Side-chain replacements in a minibinder against a RiboL-PSP-HEPN domain protein

A methionine sits on a helix of this target, in a nonpolar strip bordered by charged side chains. The target is a RiboL-PSP-HEPN domain-containing protein from Gammaproteobacteria, and the binder is a 63-residue helical miniprotein. All structures here are predicted, and each verdict on binding is computed from them, not measured.

Target sequence: MSKAKDNFENAIQDSERILQAYDQLNQIEGREREPEELKRAALIMTLTAWETYVEDIIEERLTADLRTLEGSKVASFITSTLERELRYFHTPNSKNTKGMFERYLHLDVTEAWTWIDGDAEQVKSKLNQWIKKRGEAVHRSVSDKQAAHLVNRQDMNKCLTFFKKLVETTNSALDGV

Starting binder: SRRERKMRRNRRELEPIYAEFFGAFLNSPNPEVSEEARRFAALLAFSEMFPVFRVILRRILGR

The two are predicted to dock like this:
Amino acid sequence: MSKAKDNFENAIQDSERILQAYDQLNQIEGREREPEELKRAALIMTLTAWETYVEDIIEERLTADLRTLEGSKVASFITSTLERELRYFHTPNSKNTKGMFERYLHLDVTEAWTWIDGDAEQVKSKLNQWIKKRGEAVHRSVSDKQAAHLVNRQDMNKCLTFFKKLVETTNSALDGV
Amino acid sequence: SRRERKMRRNRRELEPIYAEFFGAFLNSPNPEVSEEARRFAALLAFSEMFPVFRVILRRILGR
Repeated sequence: MSKAKDNFENAIQDSERILQAYDQLNQIEGREREPEELKRAALIMTLTAWETYVEDIIEERLTADLRTLEGSKVASFITSTLERELRYFHTPNSKNTKGMFERYLHLDVTEAWTWIDGDAEQVKSKLNQWIKKRGEAVHRSVSDKQAAHLVNRQDMNKCLTFFKKLVETTNSALDGV
Repeated sequence: SRRERKMRRNRRELEPIYAEFFGAFLNSPNPEVSEEARRFAALLAFSEMFPVFRVILRRILGR
């Protein structure tokens, strides 16, 4: 029912298509090397999809919360403040995500992140690890065909599954409000 | 707009990665490899979700 969630689901399909291309190329005998670049691209796109979802869902829900105040100076101040903060929102780690949802929607969505052994701290830790790997993927230079890969192919399945679940649980927590 | 800024960031981050990929695989002497790389390029060129990739492809193919 959320436009932000629907947009995330469409965006994640692009990461899936990149990994399908990786799999097809990786099955060909005699290729020069594994196409590691495609795993890095999929990782970057998955994290971008998560970042965009967080921005979109906060804007979507805040706009709905402010509907009865539409046109007022106080609503304009709040939405302008969000827009200004989103200009500098580039690292959707667990702390920054929690802070944004608390400030604008008055909910700690990270308390709902409990699908790993009921322990939200494990989900927060995994999120922060994936964000670090995204940064490494952006700055990594691969000049040697034999260089070690940043992530293996199975890690990319875990990455996709993790962020799909993260969006699902975050979105469900907001629906309970 | 926020979406325009996001697209420019995505282009900046992904362009070098795709350039590395297509540099290595698009002109592979193995025709099975080069054909799969061309199929992937075509898929991305027609993707409504990745219009920035058409710019990347033109630079790789036309440069």

The methionine is target M45. Binder helix 1 runs past it, while helix 2 lies against target I18, L25 and I28. Each round makes replacements in the reference, meaning the best design so far.

Round 1, N10→L/F50→E, is predicted to strengthen binding. On helix 1, binder N10 only grazes target T48, whereas leucine rests against both T48 and M45. Binder F50, in a loop, gives up target D14 and M45, and the glutamate finds no lasting partner. Leucine plausibly suits the nonpolar strip better than an amide does, but neither replacement is tested alone. Both enter the reference.

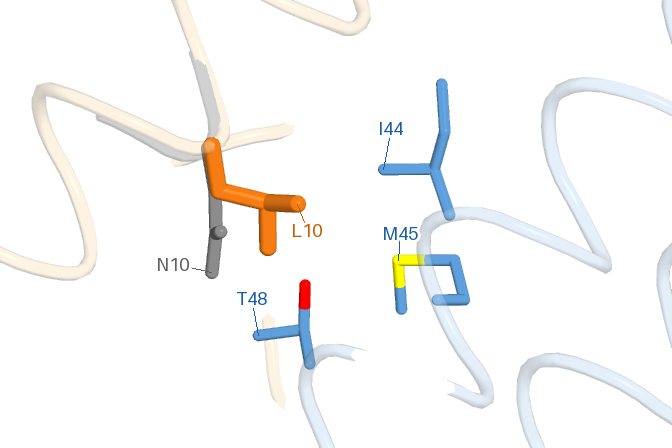
Binder N10→L beside target I44, M45 and T48, with the old side chain gray, the new one orange and target residues blue. Throughout, dashed lines are the polar contacts of just the one model drawn; the discussion ignores those that don't recur across predictions.

Round 2, R5→P/L14→E, scores far below the reference. On helix 1, binder R5 lies against target R87, and L14 against target A41, I44 and M45. The variant cannot be placed reliably, so its contacts are unknown. Proline may disrupt the helix and glutamate would bring a charge into a nonpolar patch, so either or both could be responsible. Neither is kept.

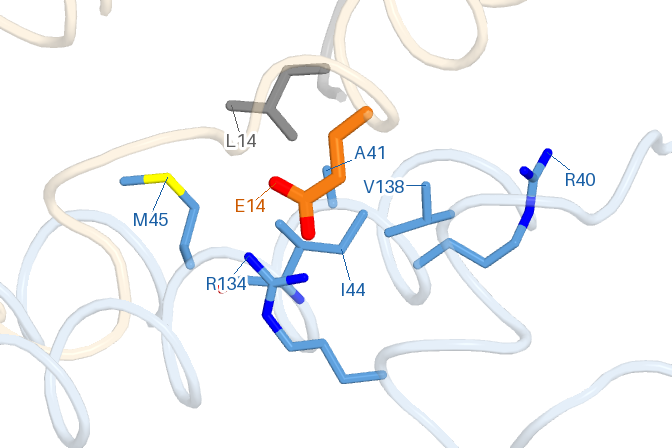
Binder L14→E, with the variant overlaid on the earlier design's pose, near target A41, I44 and M45.

Round 3, R9→Y, leaves predicted binding about the same. Binder R9, on helix 1, forms a salt bridge with target E51 but also sits near the positive target R134. Tyrosine makes no persistent contact, so losing an attraction and a repulsion together may even out. R9 stays.

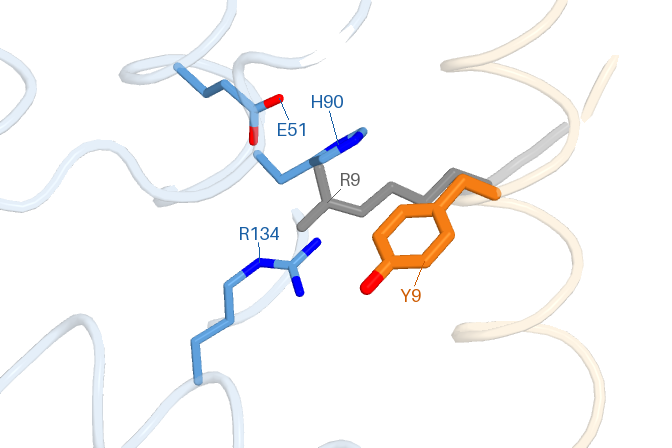
Binder R9→Y with target E51, H90 and R134.

In round 4, E20→R scores level with the reference. The helix 1 glutamate pairs with target R40, touches target V142 and lies against the like-charged target E37. Arginine keeps only the contact with E37. Here too, relief from repulsion may offset a lost salt bridge, and the reference is unchanged.

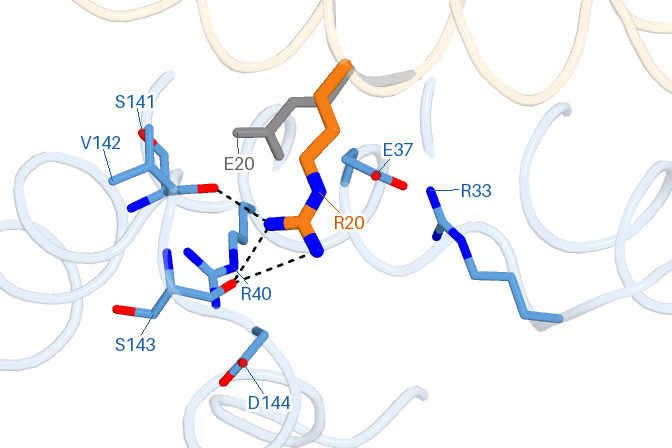
Binder E20→R near target E37, R40 and V142.

Round 5 tries E48→D, with no real change in expected affinity. This loop glutamate only brushes target N10, A11 and D14, and aspartate brushes N10 and D14. With the charge preserved and so little contact, there seems to be little at stake. E48 remains.

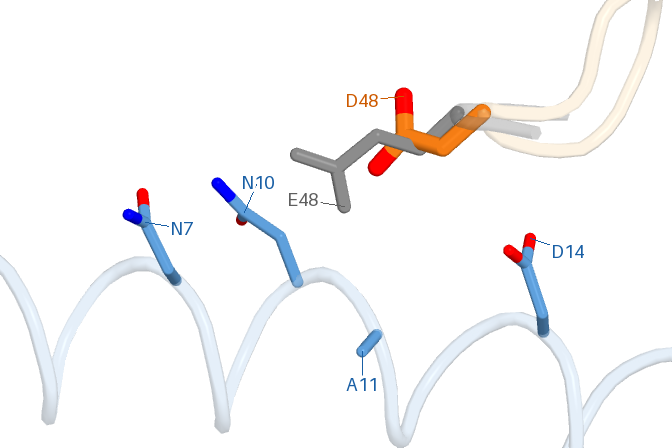
Binder E48→D near target N10, A11 and D14.

Round 6, F46→S, is expected to enhance affinity. Neither side chain at this loop position holds a contact with the target, so direct interactions do not explain the gain. Elsewhere, binder F25 and V33 now reach target L25, and the backbone of binder E48 hydrogen-bonds to target R17. A small polar residue may let the loop settle differently. S46 is carried forward.

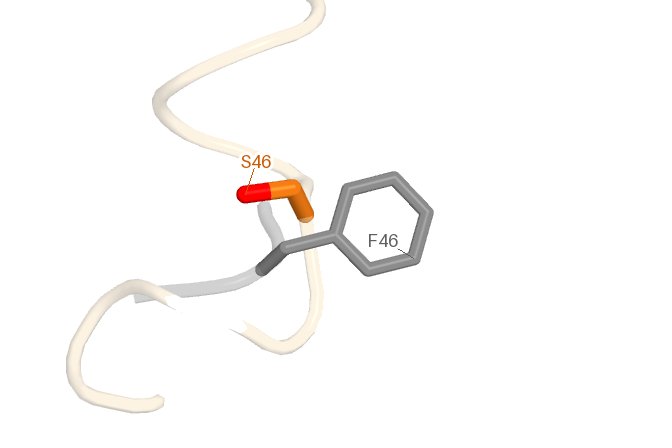
Binder F46→S, with no target residue near enough to draw.

Round 7, E36→V/A37→V, is predicted to weaken binding. On helix 2, position 36 trades target I28 for Q24 and L25, while position 37 has no stable target contact either way. Binder F21 gains a backbone hydrogen bond to target E37, and binder F25 trades target L25 for E32. The binder's loop loses the hydrogen bond from E48 to target R17 and the contact of M49 with target D14. Adjacent valines, which are beta-branched and less suited to a helix, may shift the fit. The pair is dropped.

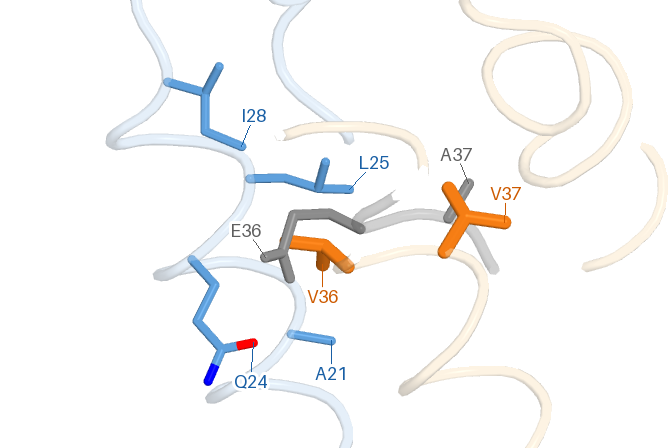
Binder E36→V/A37→V with target Q24, L25 and I28.

In round 8, F53→H scores above the reference. On helix 3, phenylalanine leans on target M45, and histidine keeps that contact while adding a hydrogen bond to target D14. A ring with polar nitrogens seems well matched to this border between nonpolar and acidic surface. Binder E50 also settles against D14 and sheds a like-charge approach to it, although binder L14 loses target M45 and binder V33 loses target L25. H53 joins the reference.

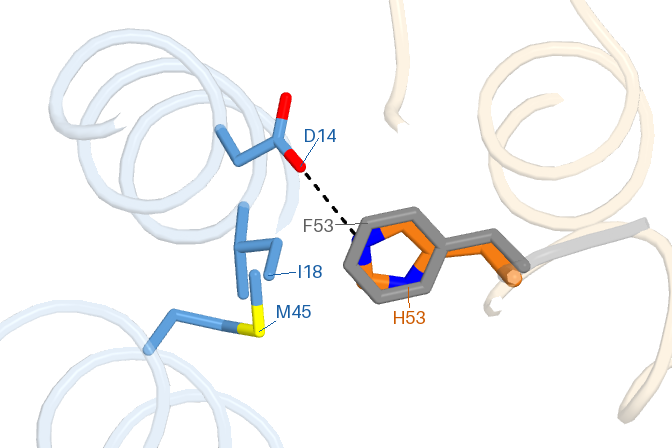
Binder F53→H beside target D14, I18 and M45.

Round 9, F40→Y, makes no appreciable difference to predicted binding. Both rings reach from helix 2 to target I18, A21 and L38. The ring apparently does the work, with no evident benefit from a hydroxyl, and F40 is retained.

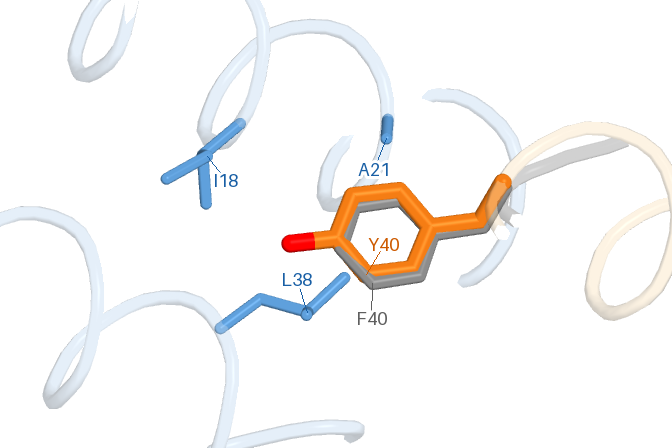
Binder F40→Y against target I18, A21 and L38.

Round 10 returns to E48→D, which again scores about even with the reference. By now this loop residue lies against target R17 and hydrogen-bonds to it through the backbone. Aspartate does both too, and binder E36 picks up target Q24. A backbone bond need not depend on side-chain length, which may explain the tolerance. The replacement is not adopted.

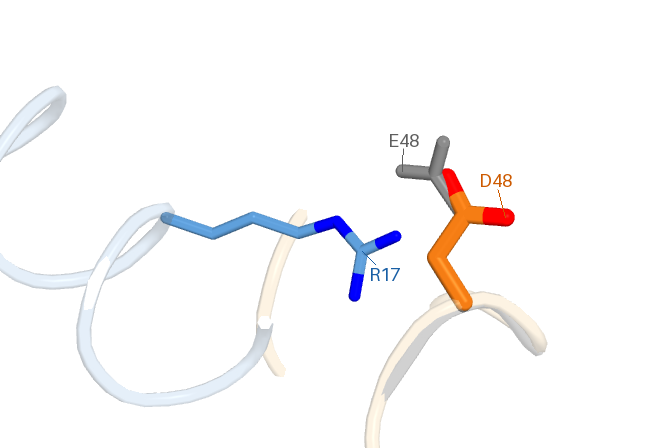
Binder E48→D beside target R17.

With E36→S in round 11, expected affinity holds steady. The helix 2 glutamate touches target L25 and I28, and serine touches only L25. Losing I28 here therefore looks insufficient to explain round 7, which points instead toward one or both valines. E36 stays.

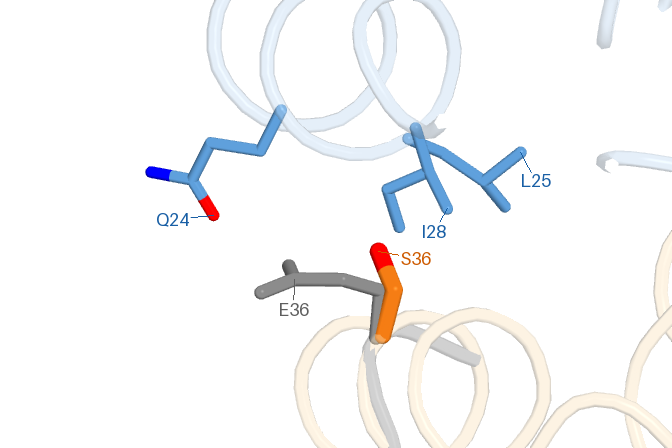
Binder E36→S near target Q24, L25 and I28.

Round 12, F25→Y/E50→Q, scores on a par with the reference. On helix 1, tyrosine keeps the phenylalanine's contacts with target L25 and P35, and hydrogen-bonds to the backbone of target R33 instead of resting against that residue. In the loop, glutamine keeps the glutamate's contact and backbone bond with target D14, adds a further hydrogen bond to it and reaches target A11. Binder V33 regains target L25, but binder E36 loses it and binder F21 loses target P35. The gains and losses may cancel, and neither replacement is kept.

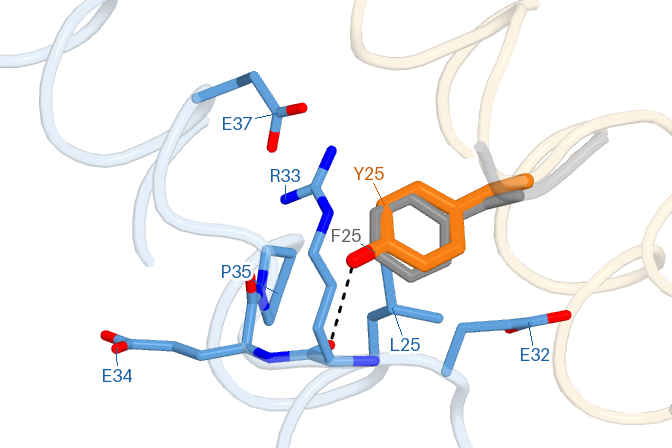
Binder F25→Y with target L25, R33 and P35.

Round 13, A19→S/E32→A, is neutral for predicted binding. Position 19 on helix 1 has no regular target partner as alanine or serine. Binder position 32, on helix 2, touches target I28 with either side chain, suggesting that its carboxylate is dispensable. The reference stands.

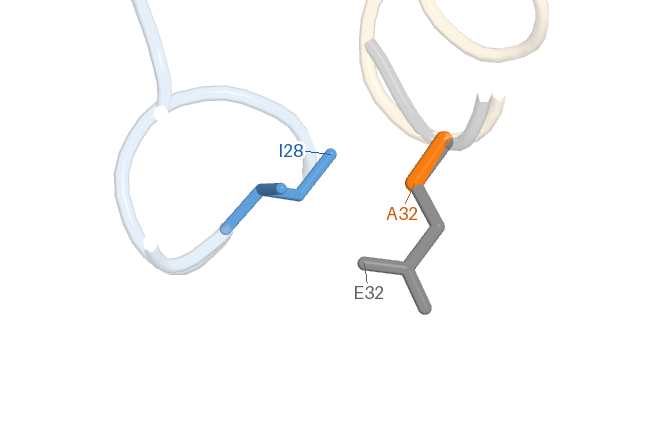
Binder E32→A next to target I28.

In round 14, R2→Y/E13→D leaves expected affinity essentially unchanged. Both sit on helix 1. Binder R2 forms salt bridges with target E55, D56 and E59 and lies against E55 and L86. Tyrosine gives up the bridges, keeps the packing, reaches target R87 and hydrogen-bonds to E59. Aspartate preserves the salt bridge of binder E13 with target R134 and its contact with target V138. Binder R3 takes over the pairing with D56 and E59, which may cushion the loss. Binder R9 also rests on target H90, while binder K6 and N30 lose target T48 and E29, respectively. The pair is set aside.

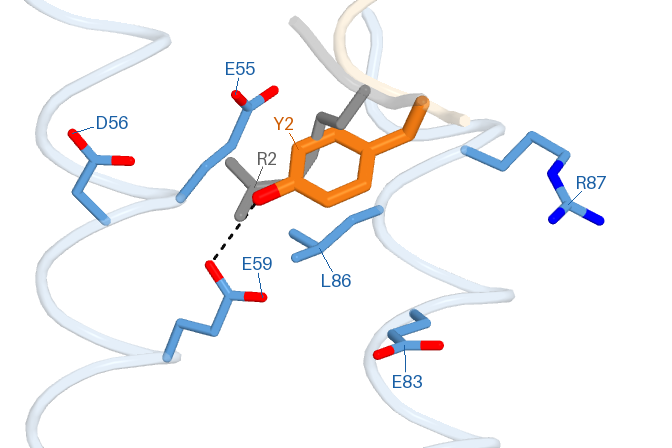
Binder R2→Y among target E55, D56, E59, L86 and R87.

Round 15, K6→R, scores about the same as the reference. Both side chains extend from helix 1 across target T48 and T52 and pair with target E55. Arginine exchanges the salt bridge to target E51 for a hydrogen bond to T52, apparently an even trade. K6 remains.

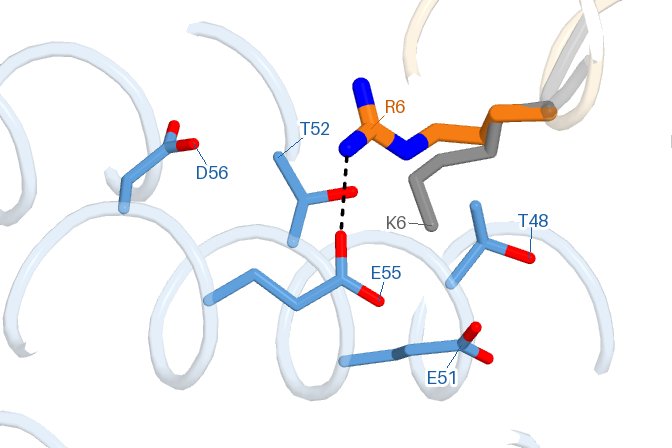
Binder K6→R with target T48, E51, T52 and E55.

Round 16, E13→A/F25→Y, is predicted neither to strengthen nor to weaken binding. On helix 1, alanine loses the salt bridge to target R134, keeps target V138 and adds target I44. Tyrosine again holds target L25 and P35 and bonds to the R33 backbone, now also touching target E32. Elsewhere, binder R2 gains a salt bridge to target E83, binder R9 moves from near target R134 to rest on H90, and binder V33 reaches target L25. Binder R2 no longer lies against target E55, nor binder K6 against target T48. These shifts may compensate for the missing bridge. Neither replacement is carried forward.

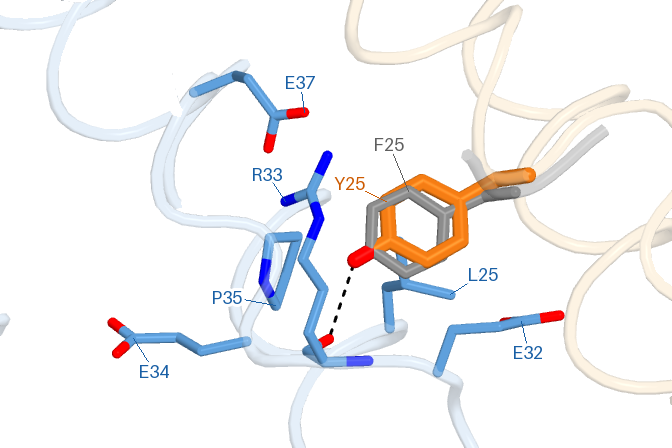
Binder F25→Y near target L25, E32, R33 and P35.

The best design overall is the reference from round 8, which carries N10→L/F46→S/F50→E/F53→H and scores far above the start.

Final binder: SRRERKMRRLRRELEPIYAEFFGAFLNSPNPEVSEEARRFAALLASSEMEPVHRVILRRILGR

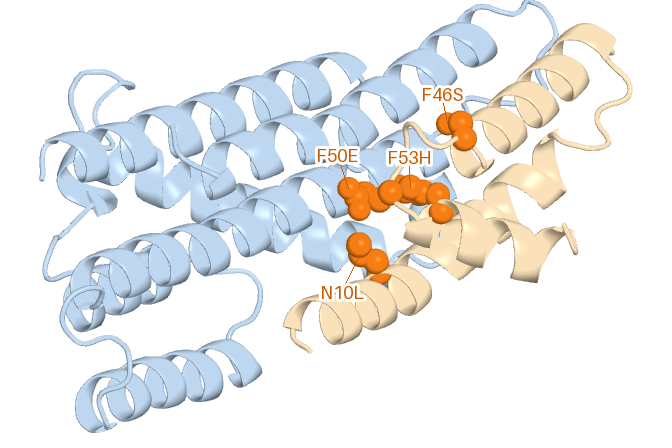
The whole final complex, with the target pale blue, the binder pale orange and side chains that differ from the start as orange spheres.

The predictions favor a binder that covers the target's nonpolar strip with aliphatic and aromatic side chains. Binder L10 meets target M45 and T48, and binder L14 meets target A41 and I44. The binder's F21 and F25 rings cover target L25 and P35, and its F40 covers target I18, A21 and L38, with tyrosine tolerated at 25 and 40. Where target M45 borders D14, the favored residue at binder 53 is histidine, which can both pack and hydrogen-bond. In the preceding loop, serine is preferred to phenylalanine at 46, and the backbone at 48 and 50 bonds to target R17 and D14.

The charged rim looks more forgiving. Basic binder residues at 2, 6 and 9 face target acids, and acidic ones at 13 and 20 face target arginines, yet each gives up a salt bridge in some variant at little predicted cost. The combinations to avoid are proline at 5 with glutamate at 14 and, less severely, valines at both 36 and 37.